The target is a bacterial GDP-mannose 4,6-dehydratase.

Target sequence: MTKRALITGITGQDGAYLSQFLLTKGYEVFGAVRRTSSINTGRLSELGVLDEINMVSMELAEITNIQRVVEEVEPDEIYNPR

Starting antibody Fv, numbered sequentially along each chain: VH: QVQLQHSGGGLEQPGGSLRISCAASGFSLSISLMSWVRQAPGKGLQWVSTIAADPSFKHYADSVRGRFTVSRDTSKNMVYLQMNSLRVEDTALYYCVKTNLKSEFWGQGTLVTVSS VL: DIQMTQSPATLSVSPGETVTLSCRASQSVRRGVAWYRHKAGQAPMILVSGGSRRASGAPARFSGSGYGTEFTLTITSLQSEDFAVYYCLQHFYYPRTFGQGTKVEVK

The predicted pose of the binder on its target:
């Protein structure tokens, strides 16, 4: 079974390293990003993972958007790094 | 500028062994999921094997399990398929594939012929 | 192993037509289906993954849908390069398994 991981805050330092780690384990990696945030993919690009992950948009602080993202992605694991 | 360069194909007899290779450039194998896919003459595509950057993550099609071994050398950016106990039905064009959700790259393939 | 069954086996159509190809899995693979176009003499090209996500570089005329066991690929306004063999692949389970292919040929 191919495992699917959803990472909130994937552009942050811990999120970027986590995405790299999970990719080495054969995961499909999805990054939830907030629609209103300034998206800086520099860390992901520096780690060489940017082209390997899928970014999905999430509205800030709305439970229905979190539910929608989870239903769309169907993750096996959800990560919320600091 | 992703490139996958094949080598090592050729003619072999049933019961023989052959190693085929795939040289990767334009990306790092340190994070990439790599696969072998083959197509026998007149047949469809058949997935053969997948290896992750962590080489303990390996999977094989039932038809080759126990006979084929996928491996990688990250320092040389190489992926290998060691094919032992070859059978006539292993005759195919073998593709090396950089496997990815968002975009996927295929080499041009190398021909392996198994016949008496 | 998950068997993927494609239909029809062959489809004869004219350029500019819209076609729908079907793929059925022997058990649920959720959204874990990809579609490929394979022209003779070339490496296969991924068009769709995850059931409906268009692959990078795939033309917009390709769209995928489905969930569970039933999946389709729709090609609107067929171009000359679209006369080829199409494969579905389930990528949810290992071993990954292809369908047997659908040949799209000019009428």
């Amino acid at each position: 079974m191919t495992k699917r991981a959803l990472i909130t805050g994937i552009t942050g330092q811990d999120g970027a390293y986590l995405s790299q780690f999970l990719l080495t384990k054969g995961y499909e990696v999805f990054g939830a990003v907030r629609r209103t945030s300034s998206i800086n993919t520099g860390r992901l690009s520096e780690l060489g993972v940017l082209d390997e992950i899928n970014m999905v948009s999430m509205e800030l602080a709305e439970i229905t958007n979190i539910q929608r993202v989870v239903e769309e992605v169907e993750p096996d694991e959800i990560y919320n790094p600091r | 500028q992703v490139q996958l360069q094949h080598s090592g194909g050729g003619l072999e007899q049933p019961g023989g062994s052959l190693r085929i290779s795939c040289a990767a450039s334009g990306f790092s194998l340190s994070i990439s999921l790599m696969s072998w896919v083959r197509q026998a003459p007149g047949k469809g595509l058949q997935w053969v094997s997948t290896i992750a950057a962590d080489p303990s993550f390996k999977h094989y099609a039932d038809s080759v399990r126990g006979r084929f071994t996928v491996s990688r050398d990250t320092s040389k950016n190489m992926v290998y398929l060691q094919m032992n106990s070859l059978r006539v039905e292993d005759t195919a064009l073998y593709y090396c594939v950089k496997t990815n959700l968002k975009s996927e790259f295929w080499g041009q393939g190398t021909l392996v012929t198994v016949s008496s | 192993d998950i068997q993927m069954t494609q239909s029809p086996a062959t489809l004869s159509v004219s350029p500019g037509e819209t076609v729908t190809l079907s793929c059925r899995a022997s058990q649920s693979v959720r959204r874990g289906v990809a579609w490929y176009r394979h022209k003779a003499g070339q490496a296969p090209m991924i068009l769709v993954s995850g059931g409906s996500r268009r692959a990078s570089g795939a033309p917009a005329r390709f769209s995928g849908s489905g969930y569970g066991t039933e999946f389709t690929l729709t090609i609107t306004s067929l171009q000359s390069e679209d006369f080829a063999v199409y494969y579905c692949l389930q990528h949810f389970y290992y071993p990954r398994t292809f369908g047997q292919g659908t040949k799209v040929e000019v009428k």

None of these binders has been made or tested; all structures and binding effects are predictions.

## Mutant 1

Q: What does heavy-chain Lys98His/light-chain Arg31Tyr do to affinity for the target?

A: It lowers predicted affinity sharply. In the starting design, Lys98 forms a salt bridge with target Glu52, while Arg31 forms one with target Glu74 and hydrogen-bonds to the backbone of Glu71 and Glu72. The mutant cannot be placed reliably, perhaps because neither replacement supplies a dependable positive charge.

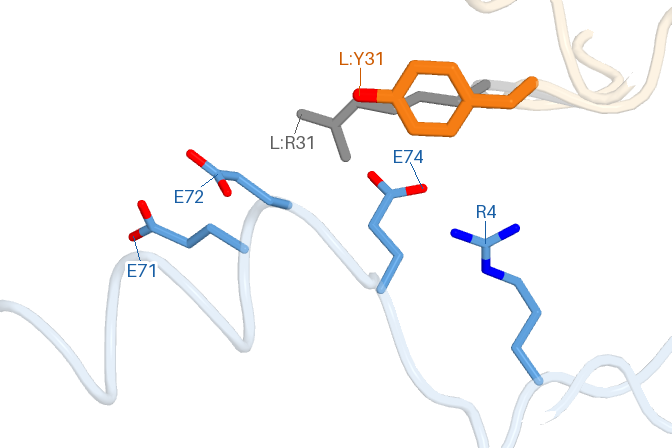
Light-chain Arg31Tyr near target Arg4, Glu71, Glu72 and Glu74, with the old side chain gray, the new one orange and target residues blue. The close-ups each come from a single predicted structure, whose polar contacts are dashed; the text counts only contacts that most of the models share.

## Mutant 2

Q: Does heavy-chain Ala53Pro/Asp54Gln with light-chain Arg96Asn reduce binding?

A: Yes, predicted binding falls steeply. Ala53 rests against target Thr24, Asp54 pairs with target Lys25, and Arg96 only grazes target Thr2. No convincing complex emerges. Glutamine gives up the charge pair and proline may distort the loop, but their effects cannot be separated.

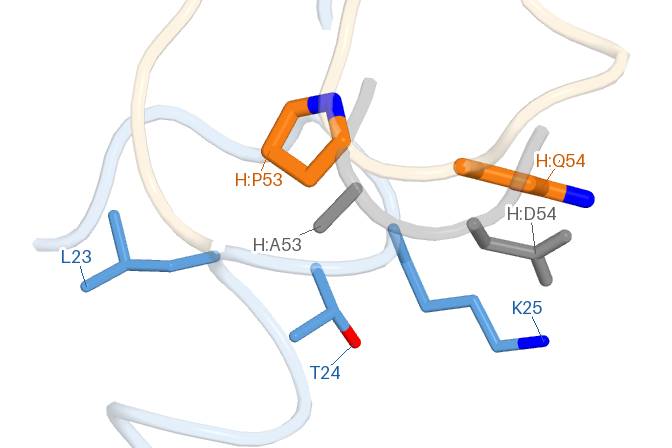
Heavy-chain Ala53Pro/Asp54Gln beside target Leu23, Thr24 and Lys25.

## Mutant 3

Q: What's the likely effect of heavy-chain Ala53Gly/Leu101Pro with light-chain Phe92Leu?

A: A predicted gain in binding, making this the current lead. Leu92 keeps phenylalanine's contact with target Met1 and adds backbone hydrogen bonding to Thr2. Gly53 eases away from target Thr24, and Pro101, like the leucine, only brushes target Glu28. Heavy-chain Ile31 also reaches target Leu23. No single mutation can claim the credit.

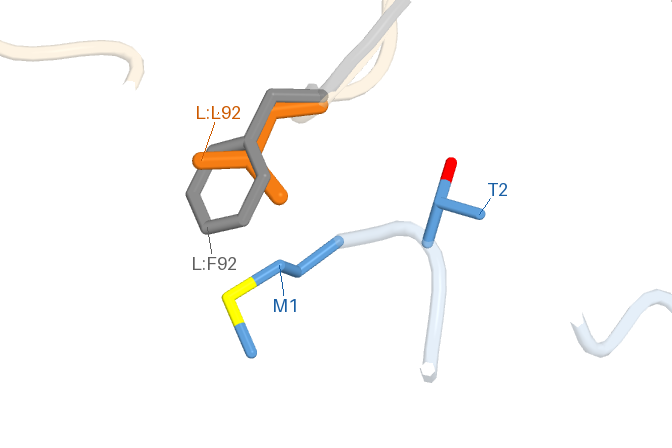
Light-chain Phe92Leu beside target Met1 and Thr2.

## Mutant 4

Q: Would I regret ordering heavy-chain Lys102Arg, binding-wise?

A: Not really; predicted binding is about the same, so the current lead stays. Arginine, also long and positive, keeps lysine's hydrogen bond to the backbone of target Ile53. Its added contact with Asn54 brings no evident benefit.

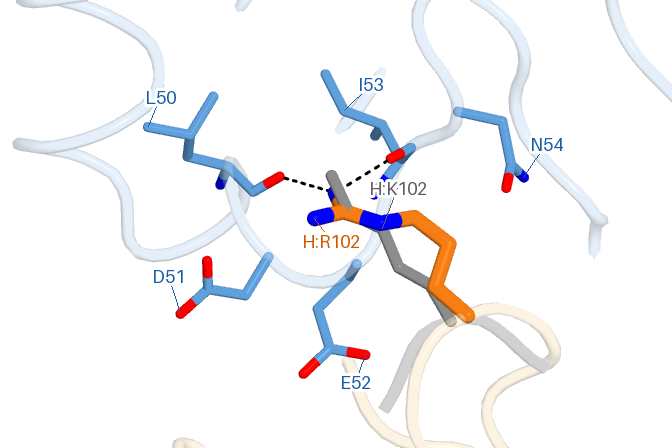
Heavy-chain Lys102Arg along target Leu50 to Asn54.

## Mutant 5

Q: Does heavy-chain Ser32Gly/Ala52Met with light-chain Tyr93Phe weaken or strengthen the association?

A: It is predicted to weaken it greatly. In the current lead, Ser32 skims target Glu52, Ala52 skims target Thr24 to Gly26, and Tyr93 lies against target Met1. The mutant's position is uncertain. Methionine may be too large for alanine's space, though the other mutations could contribute.

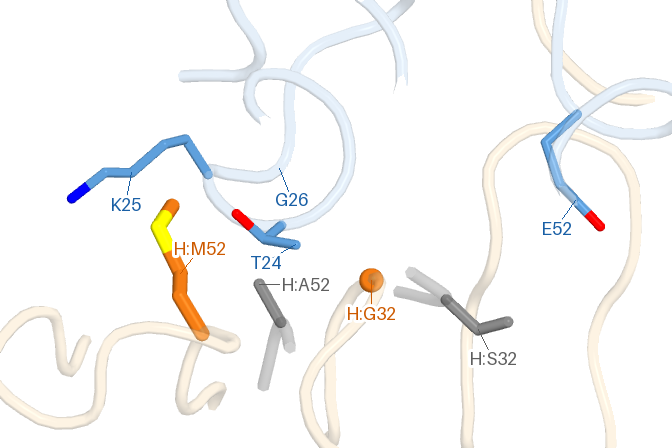
Heavy-chain Ser32Gly/Ala52Met near target Thr24, Lys25, Gly26 and Glu52.

## Mutant 6

Q: What does heavy-chain Ile31Val do to affinity?

A: It raises predicted affinity, and Val31 joins the current lead. Both side chains, in CDR-H1, nestle against target Leu23 and Val49. The shorter one may fit this hydrophobic patch better, but the unchanged contacts do not explain the gain.

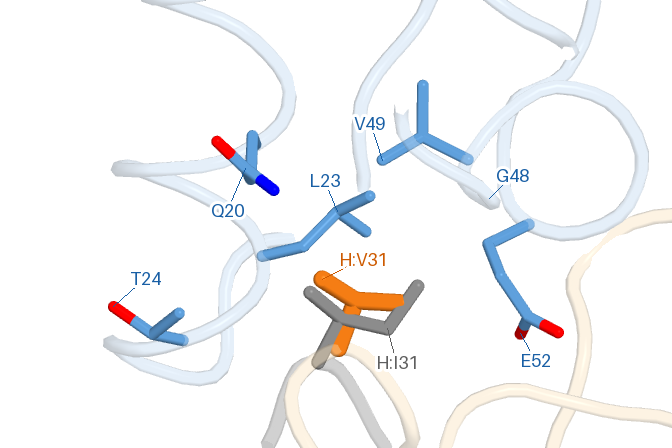
Heavy-chain Ile31Val near target Leu23, Val49 and their neighbours.

## Mutant 7

Q: Does heavy-chain Ser32Glu/Gly53Tyr reduce binding?

A: Yes, severely, according to the prediction. Ser32 and Gly53 lightly touch target Glu52 and Thr24, respectively, and the mutant finds no reliable arrangement. Glutamate could repel Glu52, while tyrosine could crowd Thr24.

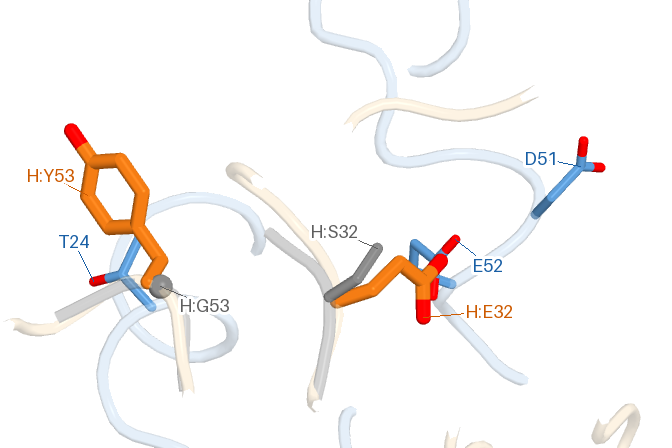
Heavy-chain Ser32Glu/Gly53Tyr, laid onto the earlier design's pose, near target Thr24, Asp51 and Glu52.

## Mutant 8

Q: What's the likely effect of heavy-chain Lys102Gly/light-chain Leu92Ser?

A: A predicted loss in binding. Gly102 gives up lysine's contact with target Asp51 and its hydrogen bond to the Leu50 backbone. Ser92 still bonds to the backbone of target Thr2 but no longer covers Met1, probably being too small and polar. Either loss could matter.

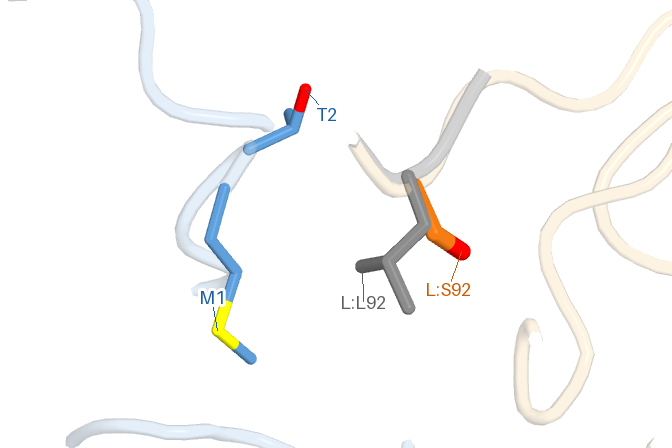
Light-chain Leu92Ser beside target Met1 and Thr2.

## Mutant 9

Q: Is heavy-chain Ser28Asp something I'd regret ordering?

A: Probably; predicted binding gets worse. Serine grazes target Gly48, and aspartate grazes both Leu47 and Gly48. A charge without a partner may be costly beside these nonpolar residues.

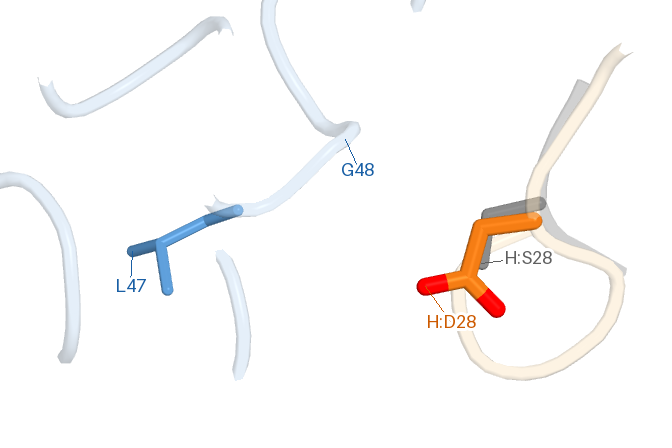
Heavy-chain Ser28Asp beside target Leu47 and Gly48.

## Mutant 10

Q: Does heavy-chain Glu104Asp weaken or strengthen the association?

A: Neither, in the prediction, so the current lead stays. This CDR-H3 position keeps its charge and has no lasting contact with the target before or after.

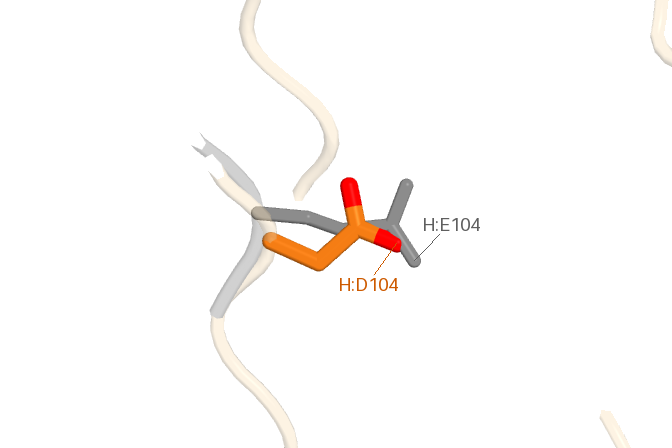
Heavy-chain Glu104Asp, with no target residue close enough to draw.

## Mutant 11

Q: What does heavy-chain Asp54Lys/Phe57Tyr do to affinity?

A: Predicted affinity drops a long way. Asp54 forms a salt bridge with target Lys25, and Phe57 lies over Lys25 and Gly26. No trustworthy complex results. Setting lysine against lysine seems the likelier cause, although the tyrosine is not examined alone.

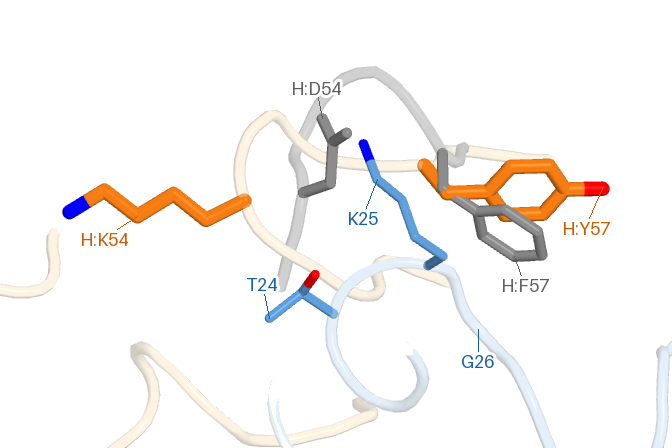
Heavy-chain Asp54Lys/Phe57Tyr, laid onto the earlier design's pose, near target Thr24, Lys25 and Gly26.

## Mutant 12

Q: Does heavy-chain Ser32Pro/Phe57Asp with light-chain Arg53Lys reduce binding?

A: No, predicted binding holds, and the current lead is kept. Pro32 brushes target Glu52 as serine does. Asp57 trades the ring's packing for slight contact with target Lys25, while Lys53 grazes target Asn54 and avoids arginine's closeness to the like-charged Arg4. Gains and losses may cancel.

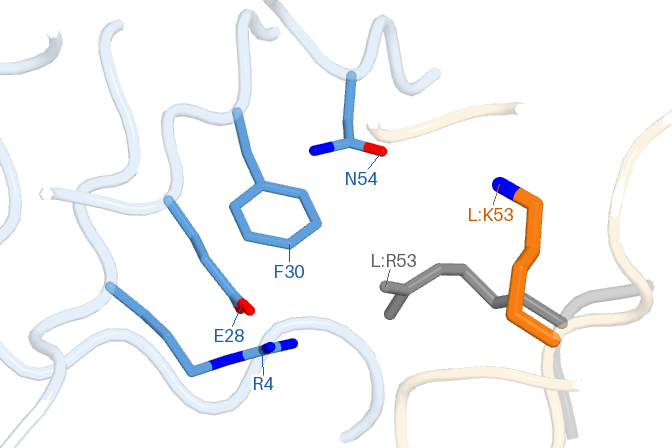
Light-chain Arg53Lys near target Arg4, Glu28, Phe30 and Asn54.

## Mutant 13

Q: What's the likely effect of heavy-chain Asn100Ala/Pro101Gly?

A: Weaker predicted binding. Ala100 touches target Glu52 but lacks asparagine's hydrogen bonds to it and to the Asp51 backbone. Gly101 exchanges proline's packing on target Glu52 and Asn54 for a backbone hydrogen bond. A more flexible CDR-H3 may add to the cost.

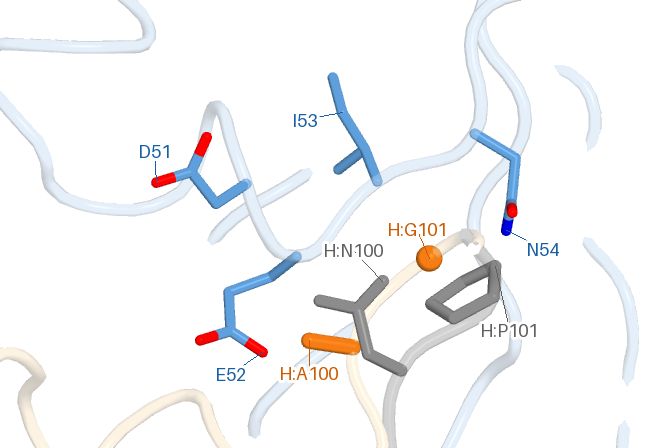
Heavy-chain Asn100Ala/Pro101Gly along target Asp51 to Asn54.

## Mutant 14

Q: Would I regret ordering heavy-chain Asp54Leu/light-chain Arg31Trp?

A: Probably, since binding is predicted to decline. Leu54 keeps the backbone hydrogen bond to target Thr24 but loses the salt bridge to Lys25. Trp31 spreads over target Arg4, Glu28 and Glu74 in place of arginine's salt bridge to Glu74. Packing apparently cannot replace these charge pairs, even with light-chain Arg30 now bridging to Glu74.

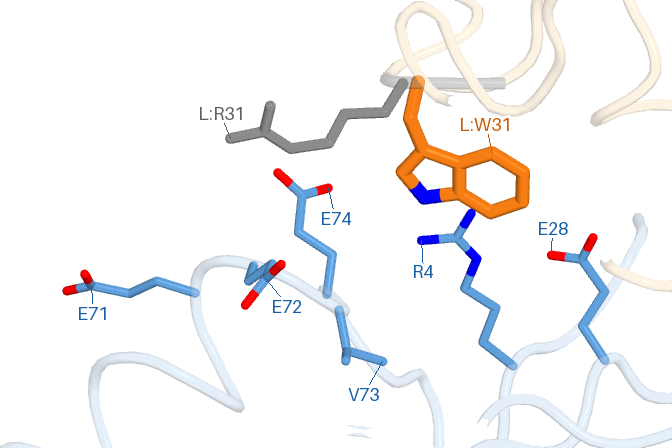
Light-chain Arg31Trp near target Arg4, Glu28 and Glu71 to Glu74.

## Mutant 15

Q: Does heavy-chain Ser28Thr/Glu104Asp weaken or strengthen the association?

A: It is predicted to strengthen it, and both mutations enter the current lead. Threonine, with its extra methyl group, sits against target Gly48, which serine only skims. Asp104 still has no stable target contact and makes little difference alone, so Thr28 is the probable source.

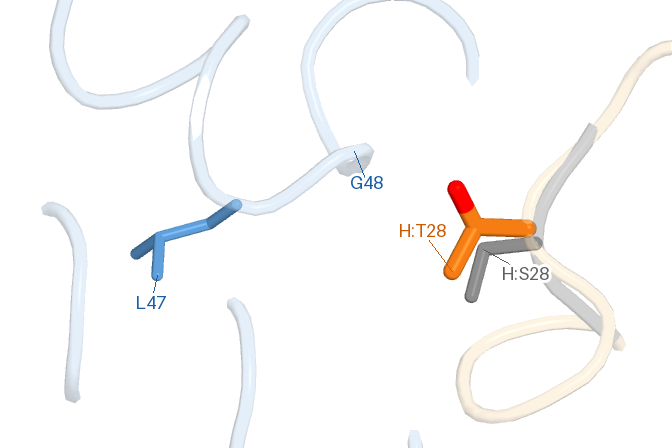
Heavy-chain Ser28Thr beside target Leu47 and Gly48.

## Mutant 16

Q: What does light-chain Arg53Thr do to affinity?

A: It leaves predicted affinity about unchanged, and the current lead stays. Arginine hydrogen-bonds to target Asn54, whereas threonine makes no persistent contact, so that bond seems dispensable.

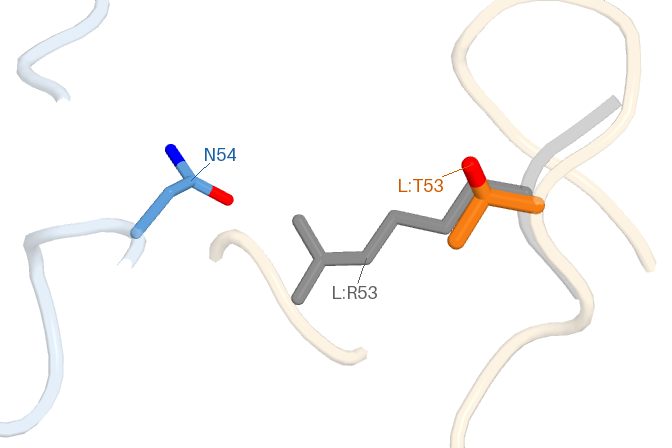
Light-chain Arg53Thr near target Asn54.

## Mutant 17

Q: Does heavy-chain Gly53Gln reduce binding?

A: Yes, it reduces predicted binding. Glutamine presses on target Thr24, which glycine hardly touches, but neighbouring heavy-chain Asp54 loses its own packing there. The larger side chain may nudge CDR-H2 out of place.

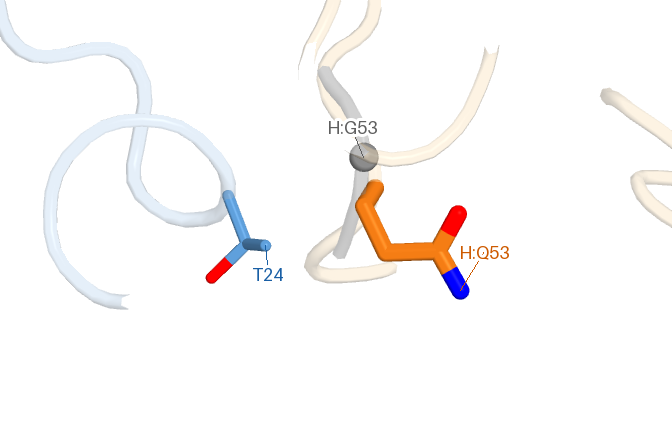
Heavy-chain Gly53Gln beside target Thr24.

## The overall best

Mutant 15 is the best design, with far stronger predicted binding than the start and a confidently modelled interface. It carries heavy-chain Ser28Thr/Ile31Val/Ala53Gly/Leu101Pro/Glu104Asp and light-chain Phe92Leu.

Final sequence: VH: QVQLQHSGGGLEQPGGSLRISCAASGFTLSVSLMSWVRQAPGKGLQWVSTIAGDPSFKHYADSVRGRFTVSRDTSKNMVYLQMNSLRVEDTALYYCVKTNPKSDFWGQGTLVTVSS VL: DIQMTQSPATLSVSPGETVTLSCRASQSVRRGVAWYRHKAGQAPMILVSGGSRRASGAPARFSGSGYGTEFTLTITSLQSEDFAVYYCLQHLYYPRTFGQGTKVEVK

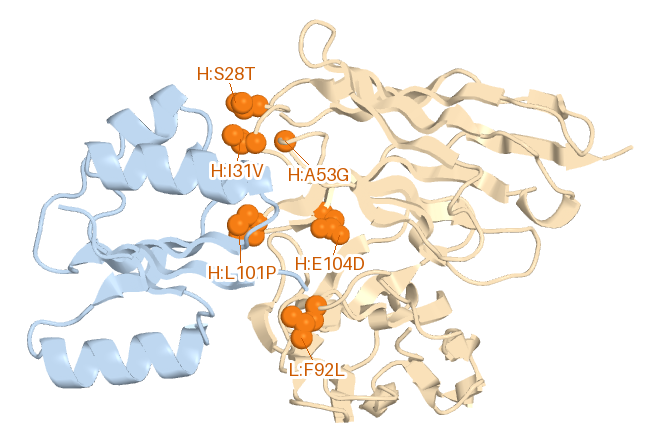
The whole final complex, with the target pale blue, the binder pale orange and side chains that differ from the start as orange spheres.

## What this target wants

The predictions favor complementary charges: heavy-chain Asp54 against target Lys25, heavy-chain Lys98 against target Glu52, and light-chain Arg30 and Arg31 against target Asp76 and Glu74. Every mutant replacing Asp54, Lys98 or Arg31 fares worse, though always with other mutations present.

They also favor modestly sized side chains for packing: heavy-chain Val31 on target Leu23 and Val49, heavy-chain Thr28 on target Gly48, heavy-chain Pro101 along target Glu52 to Asn54, and light-chain Leu92 on target Met1, with backbone bonding to Thr2. Light-chain 53 and heavy-chain 104 appear more forgiving.

The predictions argue against aspartate at heavy-chain 28, bulk at heavy-chain 53 and possibly 52, and, less certainly, stripping back the side chains at heavy-chain 100 to 102.